# Variants of a minibinder against acylphosphatase

The target is an acylphosphatase from Pseudomonadota, and the starting design is a helical minibinder of 63 residues. All structures and outcomes here come from prediction, and no affinity is measured.

Target sequence: MAAARFWISGKVQGVWFRASTCERAQELGLRGYARNLADGRVEVLAAGDADALDSLDAWLQHGPPQARVASVRREAAGEDESGPGFTVG

Starting design: MDFSGLSAKEVKELVIALARDPNGAETYRELLKSFNDPEMVAQYSEGELYFFEEALDLFFRLR

Computed backbone of the complex, before any changes:
Amino acid sequence: MAAARFWISGKVQGVWFRASTCERAQELGLRGYARNLADGRVEVLAAGDADALDSLDAWLQHGPPQARVASVRREAAGEDESGPGFTVG
Amino acid sequence: MDFSGLSAKEVKELVIALARDPNGAETYRELLKSFNDPEMVAQYSEGELYFFEEALDLFFRLR
């Protein structure tokens, strides 16, 4: 069980990024959230199996089809930063 | 299922109903996938798409 926080930059708001991330994270069995930041980025906190976190990381590099991801930053996070399930913000 | 022509209000009401349905996730995935179709989204303004995004997000806020 591990946790990571991601910051996604690019054309990532207004393209269903949050909902698509939640769908993917639920398929991977991850808890956490996705939220829009005021500076135009998306923040994702995910907790669960380390292999699932890596799979989510790989997916976030591209996002949903309408997104144009410029960069993804990842940092280790605490498992207690997430509640149950995977939600929008 | 064909989701074209729905207003943001109608999508919101649909998402709320799907979030409350134990079997609603499959239909929600179809709804979300339809918004990845560029021909579908081309019929809406950016302002409308903003409201569709907020409506689509409700599924994950309510479950």

The binder meets the target with helices 2 and 4. Its F35, L49, F52 and L56 gather around target W16, a loop residue, while binder E53 hydrogen-bonds to that loop's backbone. Binder E53, E54 and D57 form salt bridges with target R18.

Binder F60 lies along the target helix from A19 to Q26 and reaches target T87 and V88. From helix 2, binder R29 pairs with target E23, L32 touches target A19, and N36 meets the target loop at P65 and Q66.

Each mutant is made from, and compared with, the best design so far, called the parent. Changes always refer to binder residues.

## Around target W16

With F35L, predicted affinity stays about level. In this helix 2 position, leucine keeps both the side-chain contact and the backbone hydrogen bond that phenylalanine makes with target W16, although binder L32 and D57 lose their contacts with target A19. An aromatic ring appears dispensable here, but the parent keeps F35.

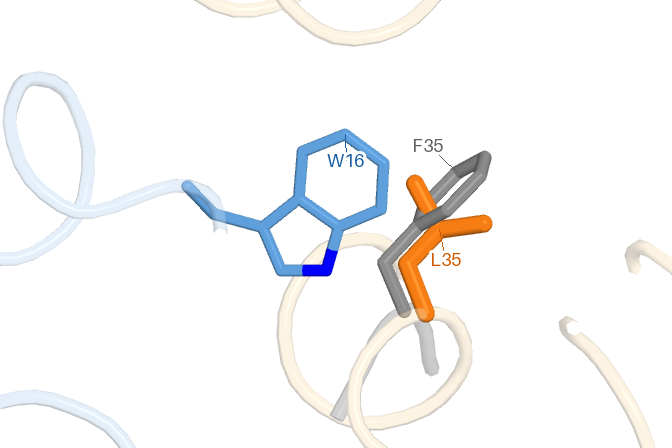
F35L beside target W16, with the old side chain in gray, the new one in orange and the target in blue. Throughout, dashed lines are the polar contacts of just the one model drawn; the description keeps to bonds found in a majority of the models.

The mutant combining V41I, L49V and F60M underperforms in silico. In the parent, V41 on helix 3 grazes target W16 and Q66, L49 rests against target W16, and F60 covers a broad patch of the target helix. The model cannot place the mutant reliably, so its contacts are unknown. Reduced nonpolar coverage is a possible cause, but no change can be singled out.

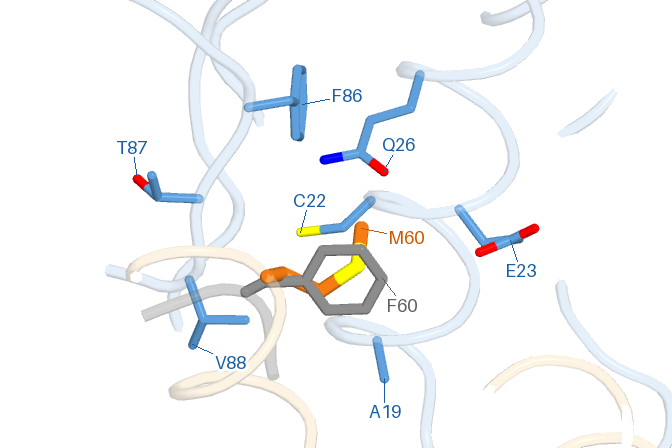
F60M, with the mutant laid onto the parent's pose, near target A19, C22, E23, Q26 and V88.

F52I comes out far ahead in the prediction. Both side chains touch target W16 from helix 4, so the contacts do not explain the gain. One possibility is that the smaller, branched isoleucine fits more easily among the other residues surrounding the indole ring. This mutant becomes the parent.

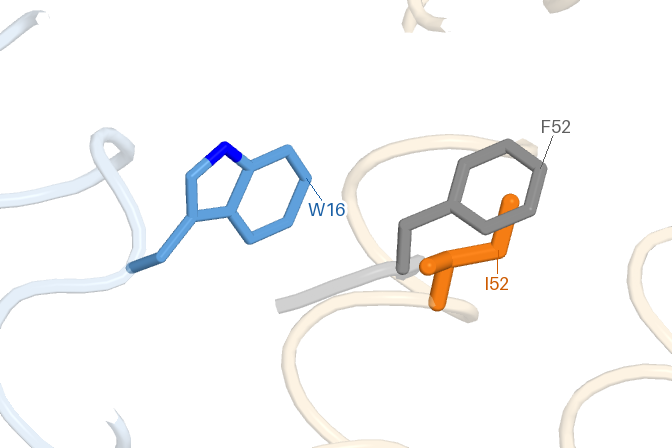
F52I next to target W16.

For L56F, a turn further along helix 4, computed binding goes down sharply. Phenylalanine contacts target W16 as leucine does, and binder L32 now reaches that tryptophan too, so no lost contact accounts for the result. The larger, more rigid ring may crowd the cluster. L56 stays.

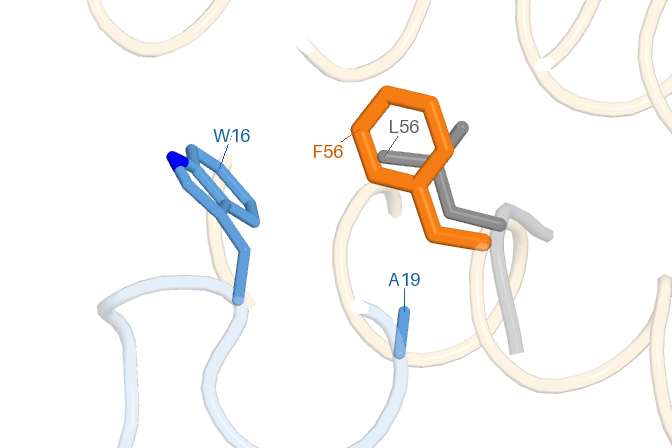
L56F with target W16 and A19.

## The target loop and R18

E53D outperforms the parent in silico by a wide margin. In this parent, glutamate touches target G14 and W16 and hydrogen-bonds only to the W16 backbone. Aspartate bonds to the backbone of both residues and forms a salt bridge with target R18. Elsewhere, binder V41 settles against target W16 and Q66, and L32 replaces R29 in packing against target E23.

The charge is unchanged, which suggests that a side chain one methylene shorter places the carboxylate better between loop and arginine. D53 is carried forward with I52.

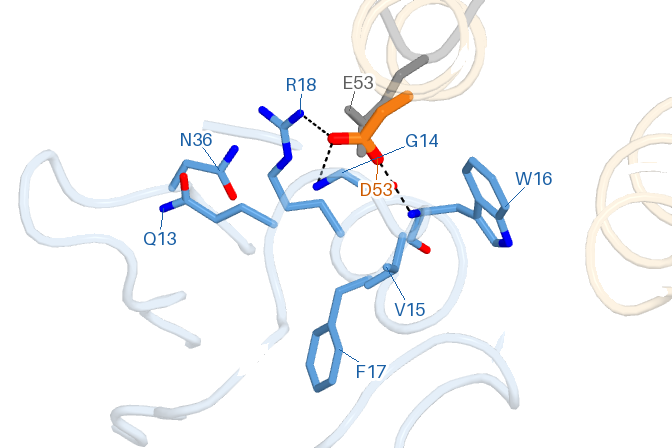
E53D beside the target stretch from Q13 to R18.

Together, F35Y, I52Y and D53E make predicted affinity fall steeply. The parent's F35 contacts target W16, its I52 now has no consistent target contact, and its D53 holds the loop and target R18. The mutant has no dependable docked arrangement to compare. Undoing the aspartate plausibly contributes, though either tyrosine could also add unwelcome bulk and polarity. The parent stands.

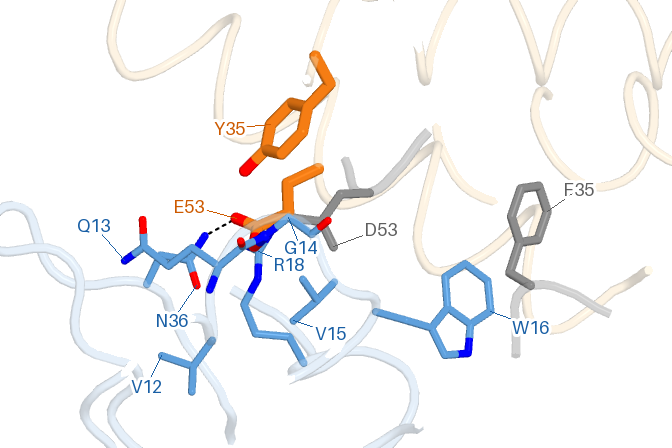
D53E and F35Y, shown with target residues including G14, V15, W16 and R18.

## The nonpolar face and its edges

A mutant carrying Y28V, F35I and R61Y is much less likely to bind, by the model. V28 gives up the tyrosine's faint contact with target A19 and E23, while I35 retains the interactions with target W16. Y61 removes a positive charge near target R18 but only skims target V88, where the arginine rests more fully.

Binder L32 also leaves target A19 and E23, and V41 leaves target W16. New contacts, including a hydrogen bond from binder N36 to target W16, apparently do not compensate. None of these changes is kept.

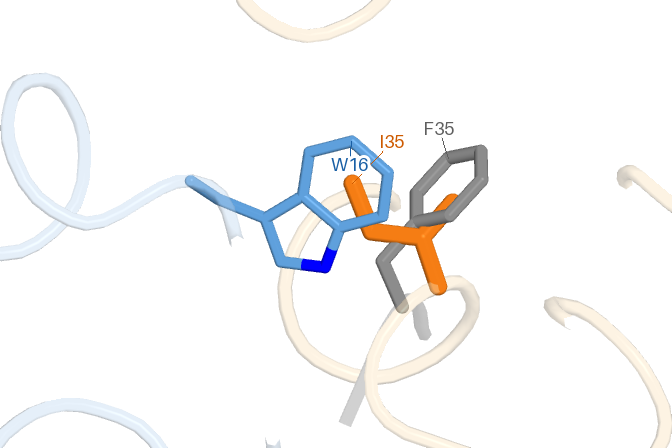
F35I against target W16.

The combination of V41H, L49W and F60M comes out far behind in the prediction. H41 still meets target W16 and Q66, and W49 still meets target W16. Methionine, however, keeps only target C22 and V88 from the patch that F60 covers, and binder R61 slips off target V88. That shrinkage may matter, as may a polar histidine or a bulky tryptophan in the nonpolar cluster. The parent is retained.

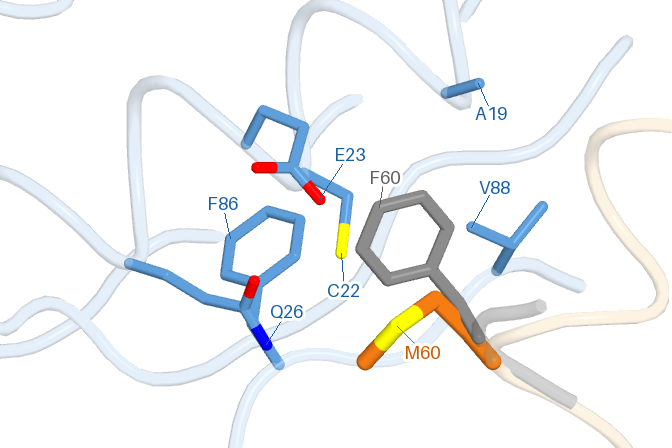
F60M facing target A19, C22, E23, Q26, F86 and V88.

With N36V, on binder helix 2, computed binding drops a long way. Valine keeps the contact with target P65 and adds a backbone hydrogen bond to target Q66, so the contacts offer no clear reason. Its branching close to the backbone may suit this helical position poorly, or the site may prefer a side chain with a polar group. The parent keeps asparagine.

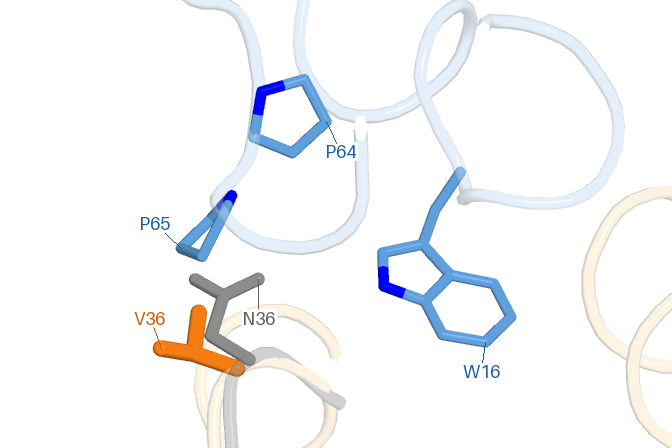
Binder N36V near target W16, P64 and P65.

F35A, V41I and Y50N, made together, strongly underperform in silico. A35 preserves the backbone hydrogen bond and still touches target W16, though a methyl group offers much less surface than a ring. I41 keeps target W16 but loses Q66, and N50 on helix 4 only brushes target G14, which the tyrosine lies against. Thinner packing around the loop is a reasonable inference for the set, which is dropped.

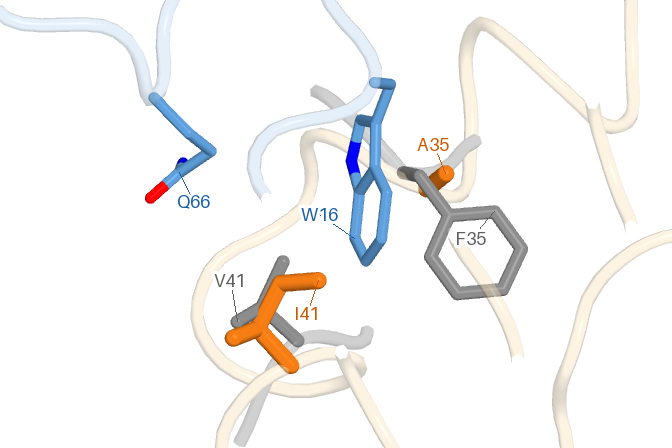
V41I and F35A with target W16 and Q66.

## Along binder helix 4

Predicted affinity falls heavily with D53A. Alanine touches target G14 and W16, but it has no carboxylate to accept hydrogen bonds from their backbone or to pair with target R18. The backbone hydrogen bond from binder F35 to target W16 disappears as well. D53 stays, and its polar contacts seem to help position the neighbouring interface.

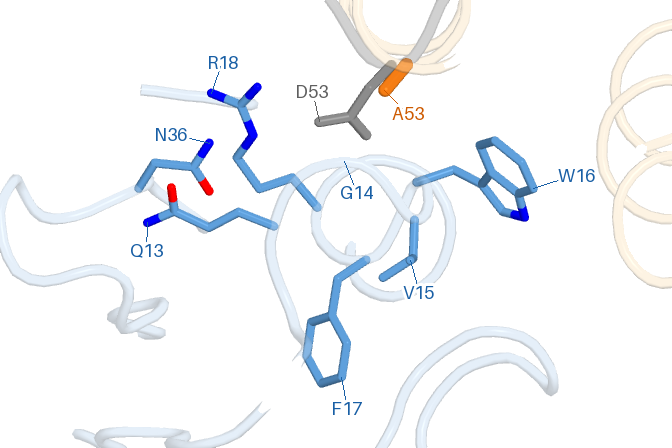
D53A beside target Q13 through R18.

The model rates the mutant with R29K, L56V and F60N far less likely to bind. K29 loses the arginine's salt bridge to target E23, V56 scarcely reaches target W16, and N60 retains only target C22 from the phenylalanine's patch. Binder F35 again loses its backbone hydrogen bond. Contact thins at every changed position, so the cost cannot be assigned to any one, and all are discarded.

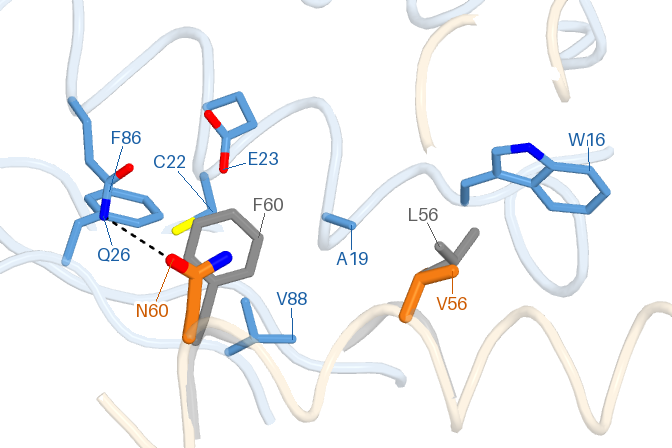
F60N and L56V with target residues including W16, A19, C22, E23 and Q26.

Y50L leaves computed binding essentially unchanged. Tyrosine rests on target G14, whereas leucine makes only glancing contact, and binder R29 gains packing against target E23. The contact between the ring and the glycine therefore seems to contribute little in this parent, which keeps Y50.

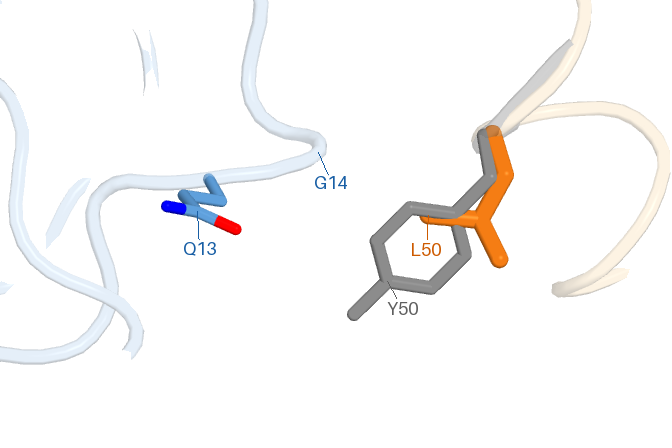
Y50L near target Q13 and G14.

## The target helix and its neighbouring loops

With N36Y, D57A and F60E together, the mutant comes out ahead in the prediction. Where asparagine touches only target P65, Y36 spreads across target W16, P64 and P65 and hydrogen-bonds to target S20. A57 keeps contact with target V88 but gives up the salt bridge to target R18 and the hydrogen bond to the A19 backbone. E60 trades broad nonpolar coverage for contact with target C22 and a hydrogen bond to target Q26, while sitting near the like charge of target E23.

Elsewhere, binder Y50 gains target Q13, and I52 regains target W16 as V41 loses it. The reach of Y36 may outweigh the losses on helix 4, but this mutant does not separate the effects. All three changes enter the parent.

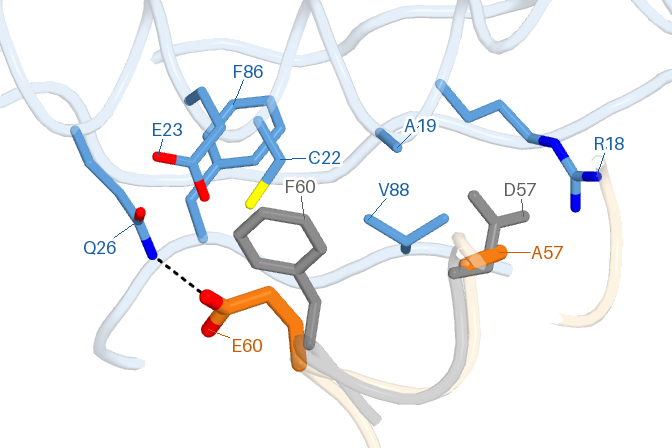
F60E and D57A among target R18, A19, C22, E23, Q26, F86 and V88.

D53E, now made alone, sends predicted affinity sharply down. Glutamate keeps the salt bridge to target R18 and the hydrogen bonds to the loop, even adding one to the backbone of target V15. However, binder V41 loses target Q66 and Y50 loses target Q13. The longer side chain may satisfy its partners at some cost to the surrounding fit, in line with the earlier preference for aspartate. D53 remains.

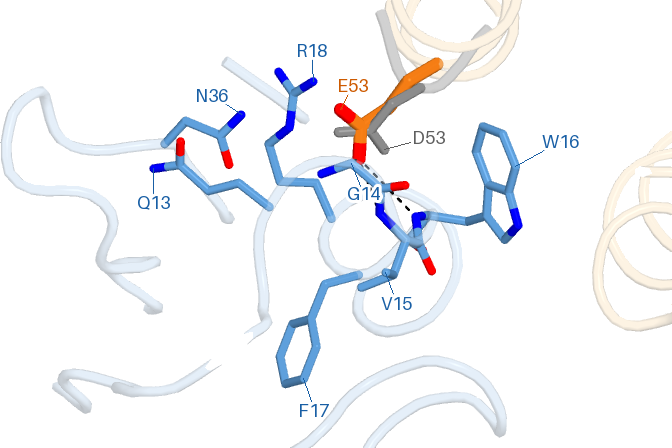
D53E alongside target Q13, G14, V15, W16, F17 and R18.

Y36Q underperforms the parent in silico. Glutamine preserves the hydrogen bond to target S20 and the contact with target P65, but it no longer reaches target W16 or P64. Because this change is made alone, it supports the idea that the aromatic ring contributes something beyond the hydrogen bond. Y36 is kept.

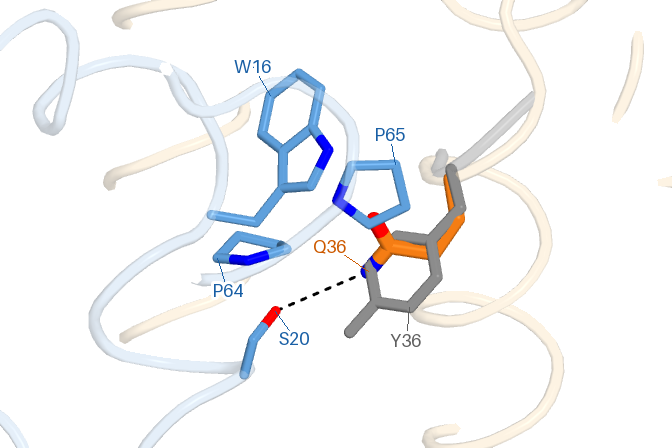
Y36Q with target W16, S20, P64 and P65.

F35W comes out far behind in the prediction. Tryptophan still touches target W16, but the backbone hydrogen bond to that residue is lost. Since leucine keeps this bond and is tolerated in the starting design, the larger indole may be pushing the binder's backbone out of position. The parent keeps F35.

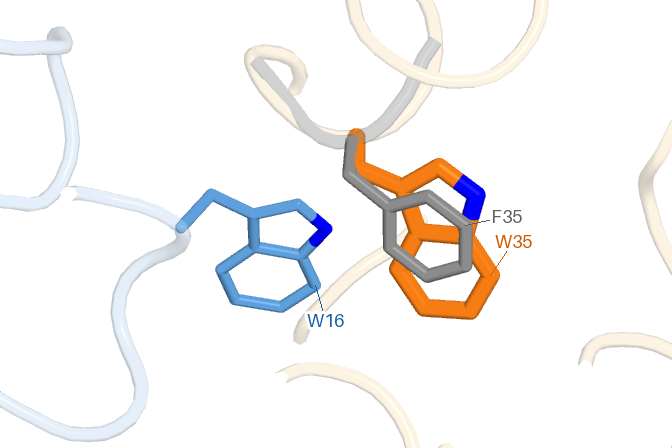
F35W next to target W16.

## The whole interface

The best design of the series carries N36Y, F52I, E53D, D57A and F60E. It far outperforms the starting design in silico, and its interface is predicted with confidence.

Final design: MDFSGLSAKEVKELVIALARDPNGAETYRELLKSFYDPEMVAQYSEGELYFIDEALALFERLR

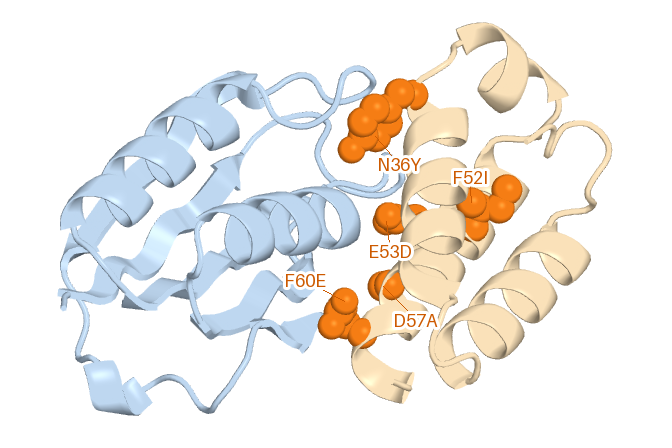
The whole final complex, with the target in pale blue, the binder in pale orange and the side chains that differ from the start as orange spheres.

The predictions favor a binder that surrounds target W16 with nonpolar side chains of moderate size: phenylalanine or leucine at 35, isoleucine at 52, and leucine at 49 and 56, although 49 is varied only in combination. Larger rings fare much worse, whether tryptophan at 35 or phenylalanine at 52 or 56.

At binder position 53 they favor aspartate, which links the backbone of target G14 and W16 to target R18, over both the longer glutamate and the uncharged alanine. At binder position 36 they favor tyrosine, which offers a ring to target W16, P64 and P65 and a hydrogen bond to target S20. Glutamine does only part of that job, and valine is best avoided.

The edges are less settled. Binder position 50 accepts leucine in place of tyrosine, and E54 retains its salt bridge to target R18 but is never varied. A57 and E60 are supported only in company with Y36, so neither can be recommended alone. Above all, the predictions favor a close, uncrowded fit around target W16, with a short acidic side chain against its loop.